The binder in these designs covers a mixed surface of helices, strands and loops on a putative acyltransferase from Cytophagales, where hydrophobic side chains lie among charged ones. The binder is a 64-residue miniprotein.

Target sequence: MNIQIFEGIPSENLEHAFLIRRIVFIEGQDVPEEDDFDGLDEASMHILAIDENEKAIGTARFRVTEKHKDNSAKKIKLERFAVLEEDRGKKVGQKMVEFSLEQIQKKEEYKTVEMIYLHAQLAAVSLYERCGFKKEGDIFDESGILHYKMILITT

Starting binder: DEDDEIARAIADAPDEEAIDAIFAGLDFEEFNRLLRRLGFKPQSYERYQRAKESGDFFFFFFSR

This is the structural model for those sequences.
Amino acid sequence: MNIQIFEGIPSENLEHAFLIRRIVFIEGQDVPEEDDFDGLDEASMHILAIDENEKAIGTARFRVTEKHKDNSAKKIKLERFAVLEEDRGKKVGQKMVEFSLEQIQKKEEYKTVEMIYLHAQLAAVSLYERCGFKKEGDIFDESGILHYKMILITT
Amino acid sequence: DEDDEIARAIADAPDEEAIDAIFAGLDFEEFNRLLRRLGFKPQSYERYQRAKESGDFFFFFFSR
Repeated sequence: MNIQIFEGIPSENLEHAFLIRRIVFIEGQDVPEEDDFDGLDEASMHILAIDENEKAIGTARFRVTEKHKDNSAKKIKLERFAVLEEDRGKKVGQKMVEFSLEQIQKKEEYKTVEMIYLHAQLAAVSLYERCGFKKEGDIFDESGILHYKMILITT
Repeated sequence: DEDDEIARAIADAPDEEAIDAIFAGLDFEEFNRLLRRLGFKPQSYERYQRAKESGDFFFFFFSR
């Protein structure tokens, strides 16, 4: 399995990411298309997981959602995590989260980041806990689906 | 209420195997009611029965 990071400009990789999100969220979870394709993809960094047969099997994105007064990055949200098929022995979802955190830690532009966070669907909470995230607040409903906010402090 | 308790148990489960065990304890109506709240489509009775026989209920969705 190979995991890649890329910018949200039009590309074959981005097309693969959009197809996975359509299958998983739009078709699989009845998410309205306009709620998934929200206009924020161009400003986001994207992750694509590719199996040994060059098939795209997982995707994610992250973006800066809050900045310090000097315009440096303060908070990053991880979102749109989707896996077409998961072999529990391969841990595709966990590896994509770990890769994303690694990329954020390495990039100079993100050295000022204090918090990485996400809104976990309940069945995925344990995966994010294994990656070092902790629950914040209580369960909430977003578009009819139950979630937990989960955070990782990076100071 | 019972549905809220089960949803919280899903969120507190340590791994996917524990989540499968929770689903395995639900009847068909309870199972599909919970699935809707978790963001999954309802399953047919045949698919529910196959999942119950195999013990594999996990769906490959993680986060929005």

All structures and changes in binding described here are computed, and none is measured in the lab. Each mutant is compared with the parent, meaning the best design up to that point.

Q: The binder's Ile10, in helix 1, rests on the target's Leu122 and Ala123, and its loop residue Phe58 lies against the target's Arg88. For predicted binding, is I10K/F58E an improvement or a regression?

A: A large regression, and the mutant cannot be placed on the target with confidence. Both mutations put a charge in place of a hydrophobic side chain, which probably costs packing, but the pair does not show which matters more.

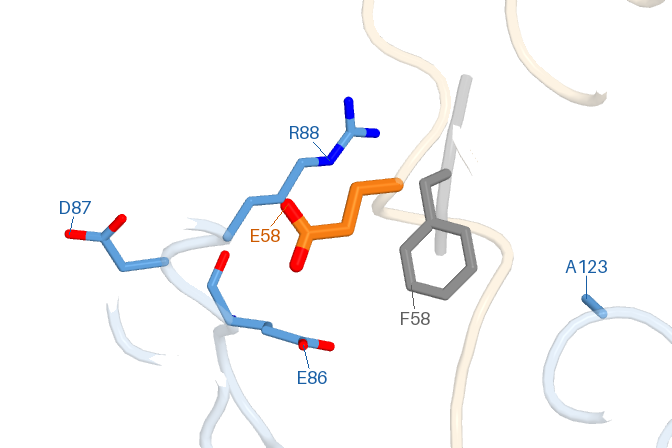
F58E, overlaid on the parent's pose near target residues Glu86, Asp87, Arg88 and Ala123, with the old side chain gray, the new one orange and the target's residues blue. Each close-up shows one of several predicted models, with close polar atoms joined by dashes; the discussion ignores those that don't recur across predictions.

Q: The binder's loop residue Asp15 grazes the target's Ser126 and Arg130. Its terminal Arg64 packs on the target's Phe25 and Val31, near the like-charged Arg80. Does D15N/R64E improve predicted binding?

A: No, it is neither better nor worse. Asn15 still grazes Ser126. Glu64 forms a salt bridge with Arg80, but loses the packing and sits near the target's acidic Glu79 and Glu142, so gains and losses may cancel.

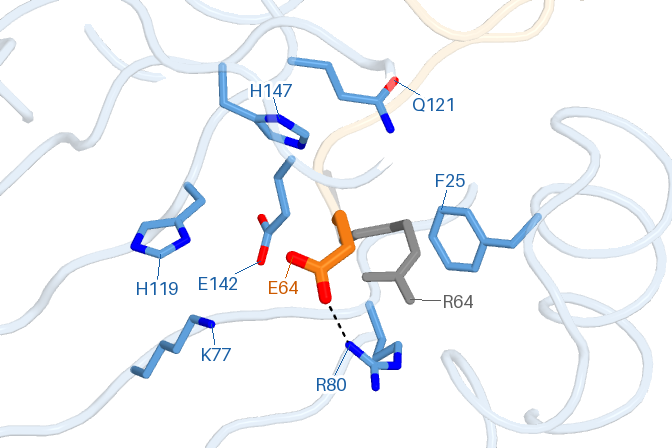
R64E among target residues including Phe25, Arg80 and Glu142.

Q: The binder's Pro14, in the same loop as Asp15, only brushes the target's Ser126 and Arg130. How would P14I change the modelled interaction?

A: It likely would not change its strength. Ile14 just reaches Ser126, apparently too lightly for its hydrophobic side chain to help. Some contacts rearrange around binder residues 37 to 40, with no net benefit.

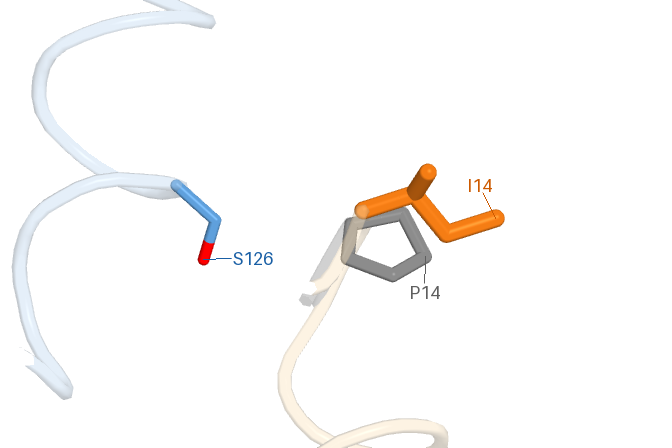
P14I beside the target's Ser126.

Q: The binder's Glu16, in helix 2, has no steady contact with the target. Is E16Q predicted to be an improvement or a regression?

A: A regression. Gln16 makes no lasting contact either, so contacts do not explain it. One possibility is that the negative charge helps at a distance, near the target's arginines.

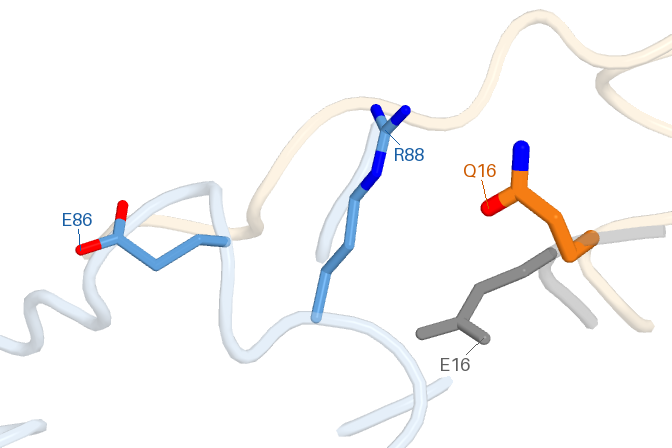
E16Q with the target's Glu86 and Arg88.

Q: The binder's Ala7, in helix 1, is only just in reach of the target's Leu122 and Leu146. Its Ser63, in the tail, packs on the target's Phe81 and Tyr128 and hydrogen-bonds to the backbones of Phe81 and His119. Does A7L/S63F improve predicted binding?

A: Yes, and this mutant becomes the parent. Leu7 packs on both leucines, while Phe63 keeps the Tyr128 contact and gives up the hydrogen bonds. Burying more hydrophobic surface is the likely benefit, though either mutation could supply it.

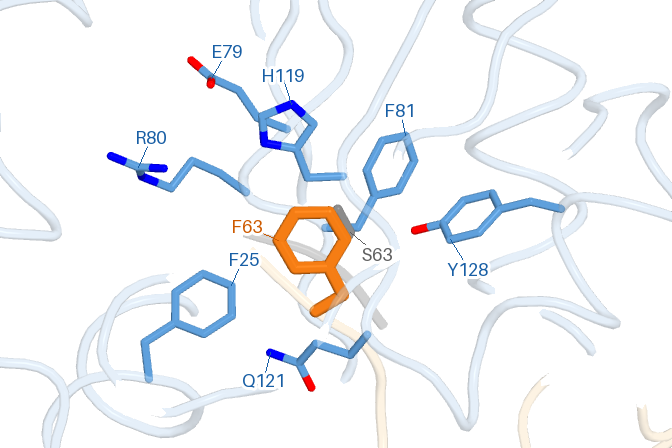
S63F among target residues including Phe81, His119 and Tyr128.

Q: In the loop after helix 1, the binder's Ala13 skims the target's Ser126, and its Asp15 skims Ser126 and Arg130. What would A13T/D15Y do to the modelled interaction?

A: It would weaken it greatly. Thr13 remains a glancing contact and Tyr15 packs on Arg130, but the binder's Ala11 loses its backbone hydrogen bond to the target's Lys135. The bulkier pair may distort the loop. Lost charge alone seems an unlikely cause, since the mutant carrying Asn15 holds level.

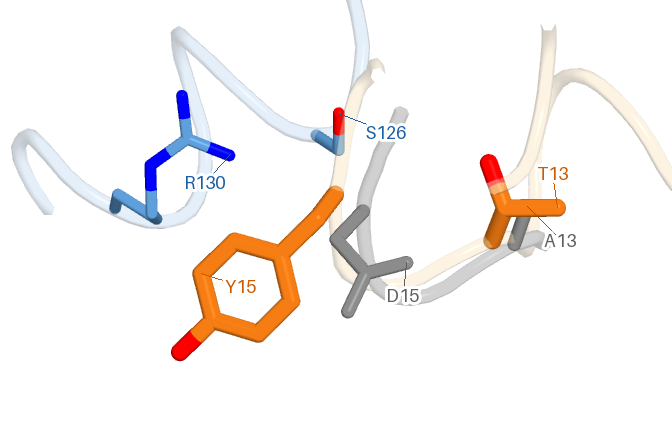
A13T and D15Y beside the target's Ser126 and Arg130.

Q: The binder's Asp4, early in helix 1, makes no lasting contact with the target. In predicted binding, is D4M an improvement or a regression?

A: An improvement, and it is carried forward. Met4 packs on the target's Leu146, although the binder's Leu7 lets go of that residue and its Ala11 loses the bond to the target's Lys135. A long, flexible, nonpolar side chain probably suits this leucine better than a short acid does.

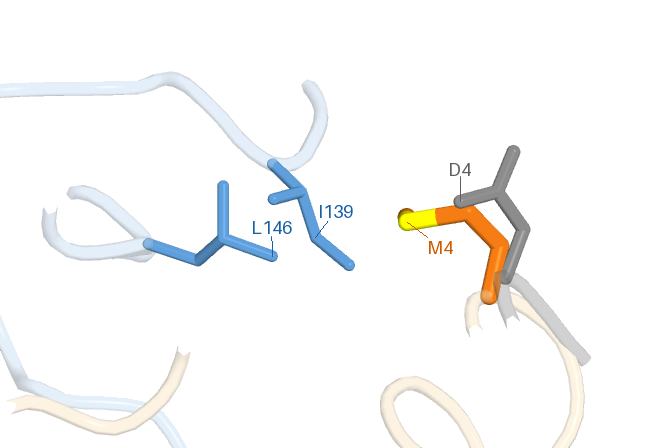
D4M with the target's Ile139 and Leu146.

Q: In this parent, the binder's Ile10 sits against the target's Ala123. Does I10E represent an improvement in predicted binding?

A: No, it is a large regression, with no reliable pose. A charge probably cannot be buried against this nonpolar spot. That would also fit the mutant carrying Lys10, where the charge is the opposite one.

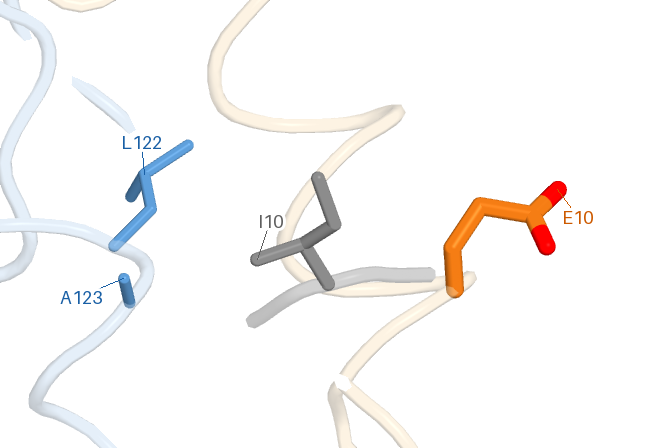
I10E, overlaid on the parent's pose beside the target's Leu122 and Ala123.

Q: The binder's Pro14 lightly touches the target's Ser126 and Arg130, and its Leu38, in helix 3, packs on the target's Leu122. How would P14G/L38M affect the modelled interaction?

A: It would weaken it. Gly14 makes a backbone hydrogen bond to Ser126, and Met38 keeps Leu122 while bonding to the backbone of the target's Leu146. However, the binder's Met4 and Arg37 both stop packing on Leu146. That loss, or a floppier loop with glycine, may outweigh the new bonds.

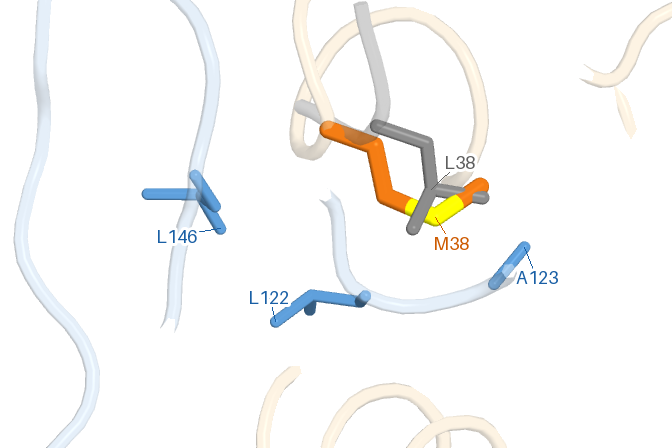
L38M with the target's Leu122, Ala123 and Leu146.

Q: The binder's Arg37, in helix 3, packs on the target's Leu146 and shares a backbone hydrogen bond with it. The backbone of the binder's loop residue Gly39 bonds to the target's Gln29. Is R37W/G39F a predicted improvement or regression?

A: A regression. Trp37 keeps both contacts with Leu146, and Phe39 packs on Gln29 in place of the hydrogen bond. The binder's Phe40 gains packing, but its Met4 comes off Leu146. Two large rings may crowd this stretch, or the loop may need glycine's freedom to bend.

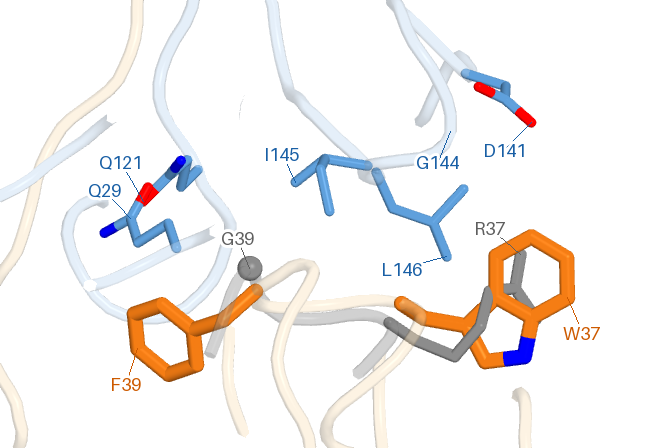
R37W and G39F among target residues including Gln29, Asp141 and Leu146.

Q: The binder's Gly39 hydrogen-bonds to the target's Gln29, and its Phe60, in the tail, leans on the target's Arg88. Does G39L/F60S improve predicted binding?

A: No, it is a large regression, and the pose shifts. Leu39 only grazes the target's Gln121 and Ile145, Ser60 only grazes the target's Glu86, and the binder's Met4 again leaves Leu146. Replacing Gly39 is common to this mutant and the last, but losing the aromatic ring could matter as much.

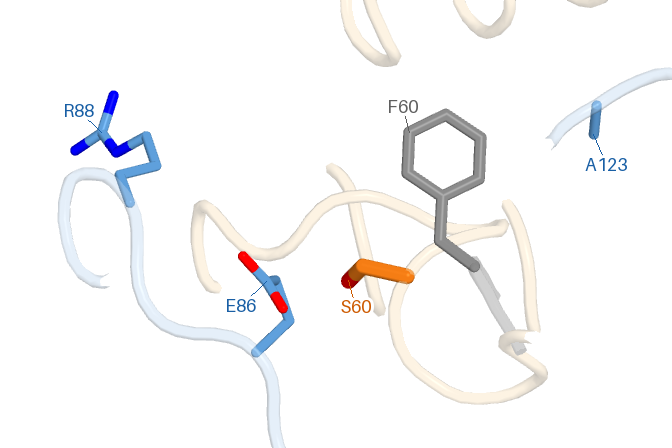
F60S with the target's Glu86, Arg88 and Ala123.

Q: The binder's Ala11, in helix 1, nestles against the target's Leu122 and Tyr148, while its Arg37 packs on and hydrogen-bonds to the target's Leu146. How would A11F/R37I change the modelled interaction?

A: It would weaken it sharply, leaving no dependable pose. Phenylalanine may be too big for the space alanine occupies, and branched isoleucine may disturb the backbone pairing with Leu146. Their effects cannot be separated here.

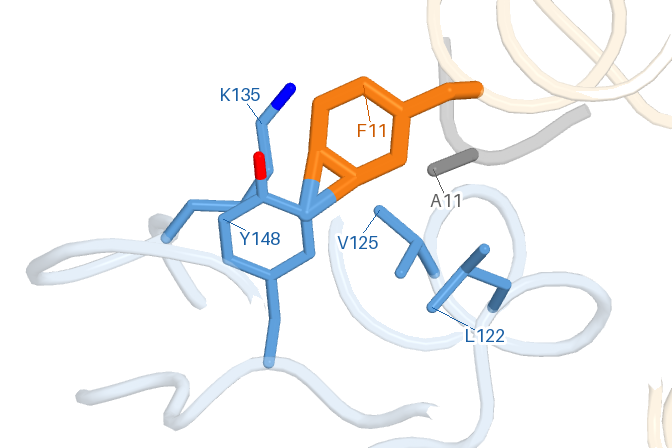
A11F with the target's Leu122, Val125, Lys135 and Tyr148.

Q: In this parent, the binder's Glu16 forms a salt bridge with the target's Arg130. For predicted binding, is E16D an improvement or a regression?

A: Neither, as it performs on par. The shorter Asp16 loses that bridge, and another between the binder's Arg47 and the target's Glu85 also goes. Together with E16Q, tested on an earlier parent, this suggests that the negative charge matters more than the particular bridge.

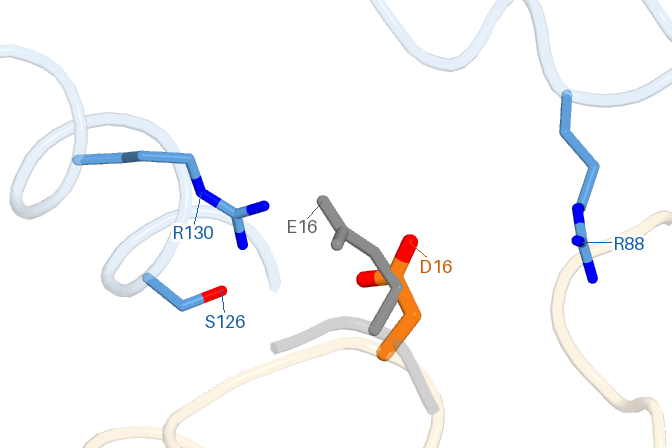
E16D with the target's Arg88, Ser126 and Arg130.

Q: The binder's Ala11 packs on the target's Leu122 and Tyr148, and its Phe58 on the target's Arg88. Does A11G/F58S represent an improvement in predicted binding?

A: Yes, and it becomes the new parent, with a shifted pose. The backbone of Gly11 bonds to the target's Lys135, and Ser58 still contacts Arg88. The binder's Leu7 regains the target's Leu146, its Ile10 regains Leu122, and its Lys41 makes a backbone hydrogen bond to the target's Gln29. Smaller side chains may let the binder settle more snugly, though neither mutation is tested alone.

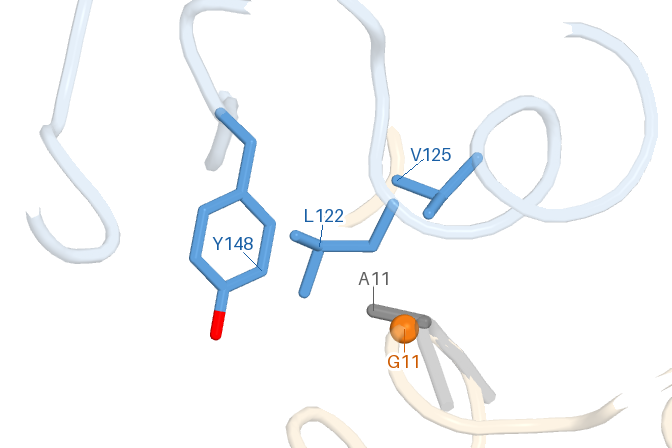
A11G with the target's Leu122, Val125 and Tyr148.

Q: The binder's loop residue Gln43 has no persistent contact with the target. How would Q43R change the modelled interaction?

A: It would weaken it. Arg43 lies near the target's Arg88, and the two positive charges probably repel. Despite some new contacts nearby, the binder's Lys41 loses its hold on the target's Gln29, and its Phe61 leaves the target's Ala123.

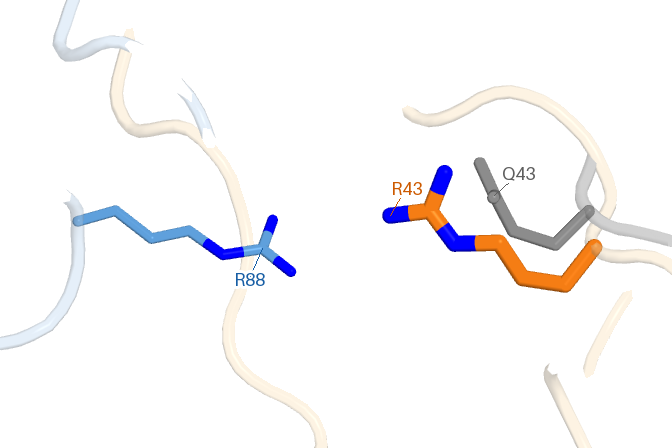
Q43R with the target's Arg88.

Q: In the binder's tail, Phe62 packs on the target's Val24, Phe25 and Gln29 and pairs with the backbone of Val83. The binder's Phe63 now rests on the target's Ala123 and Ala124. Is F62A/F63V a predicted improvement or regression?

A: A regression. Ala62 keeps only the backbone bond, and Val63 packs on the target's Phe81 and Ala124. The binder's Arg64 loses backbone bonds to the target's Val92 and Gly93. The smaller side chains probably fill this hydrophobic site too poorly to anchor the tail.

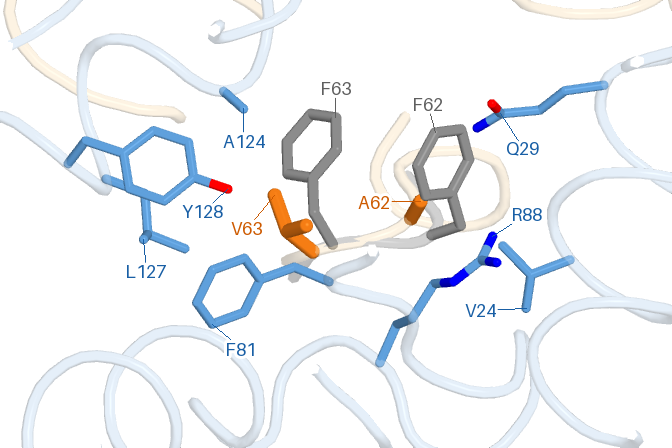
F62A and F63V among target residues including Val24, Gln29, Phe81 and Ala124.

Q: The binder's Arg8, in helix 1, forms a salt bridge with the target's Asp138 and packs on Ile139, while its Phe63 covers the target's Ala123 and Ala124. Does R8K/F63V improve predicted binding?

A: No, it is a regression. Lys8 keeps the packing but not the bridge, perhaps because it lacks arginine's broad charged tip. Val63 moves to the target's Leu127, and the binder's Lys41 stops packing on the target's Gln29 and Asp30. Either mutation could be responsible.

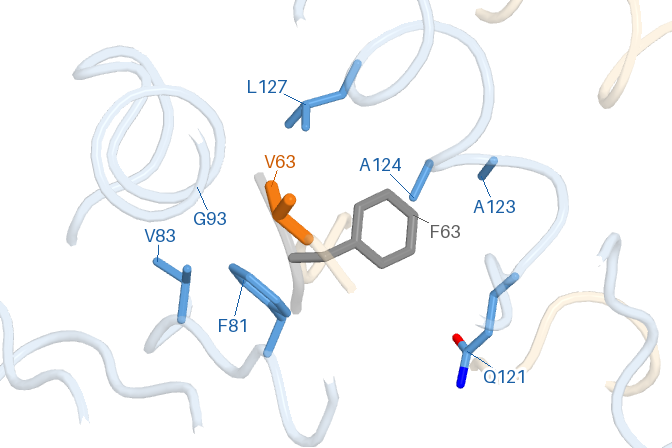
F63V among target residues including Ala123, Ala124 and Leu127.

Q: With the binder's Gln43 making no steady contact and its Phe63 on the target's Ala123 and Ala124, how would Q43R/F63V change the modelled interaction?

A: It would weaken it greatly. Arg43 finds no steady partner, and Val63 merely brushes the target's Phe25 and Phe81. The binder's Lys41 again loses the target's Gln29, and its Arg64 ends up near the target's like-charged Arg80. The drop exceeds that for Q43R alone, suggesting that valine adds a cost of its own.

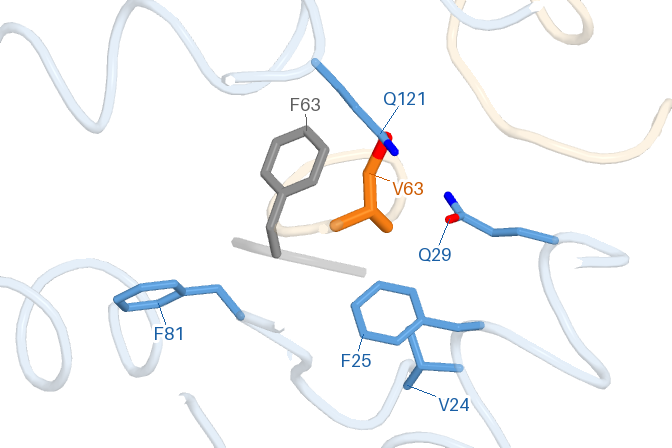
F63V, with the parent overlaid on the mutant's pose, near target residues including Phe25, Gln29 and Phe81.

The best design overall is D4M/A7L/A11G/F58S/S63F. It is predicted to bind far better than the starting design, and its modelled interface is a confident one.

Final binder: DEDMEILRAIGDAPDEEAIDAIFAGLDFEEFNRLLRRLGFKPQSYERYQRAKESGDFSFFFFFR

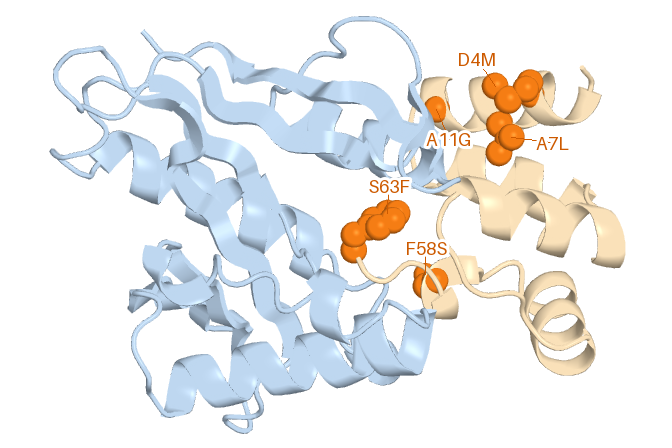
The final complex, with the target pale blue, the binder pale orange and the side chains that differ from the start as orange spheres.

The predictions favor a binder that covers the target's Leu122, Ala123 and Leu146 with nonpolar side chains. Ile10 and Leu38 cover Leu122, Ile10 also meets Ala123, and Met4 and Leu7 lie on Leu146, whose backbone pairs with the binder's Arg37. In the tail they favor large aromatics, with Phe62 on the target's Val24, Phe25 and Gln29, and Phe63 on Ala123 and Ala124. Small residues appear to suit binder positions 11 and 39, and serine is accommodated at 58, though this evidence comes from paired mutations.

Around that core, the predictions favor complementary charges: the binder's Arg8 by the target's Asp138, and an acid at binder position 16, near the target's Arg130. They argue most directly against a charge at binder position 10, glutamine at 16 and arginine at 43. More tentatively, they disfavor added bulk at 11, 39 or the pair 13 and 15, and smaller side chains at 60, 62 and 63.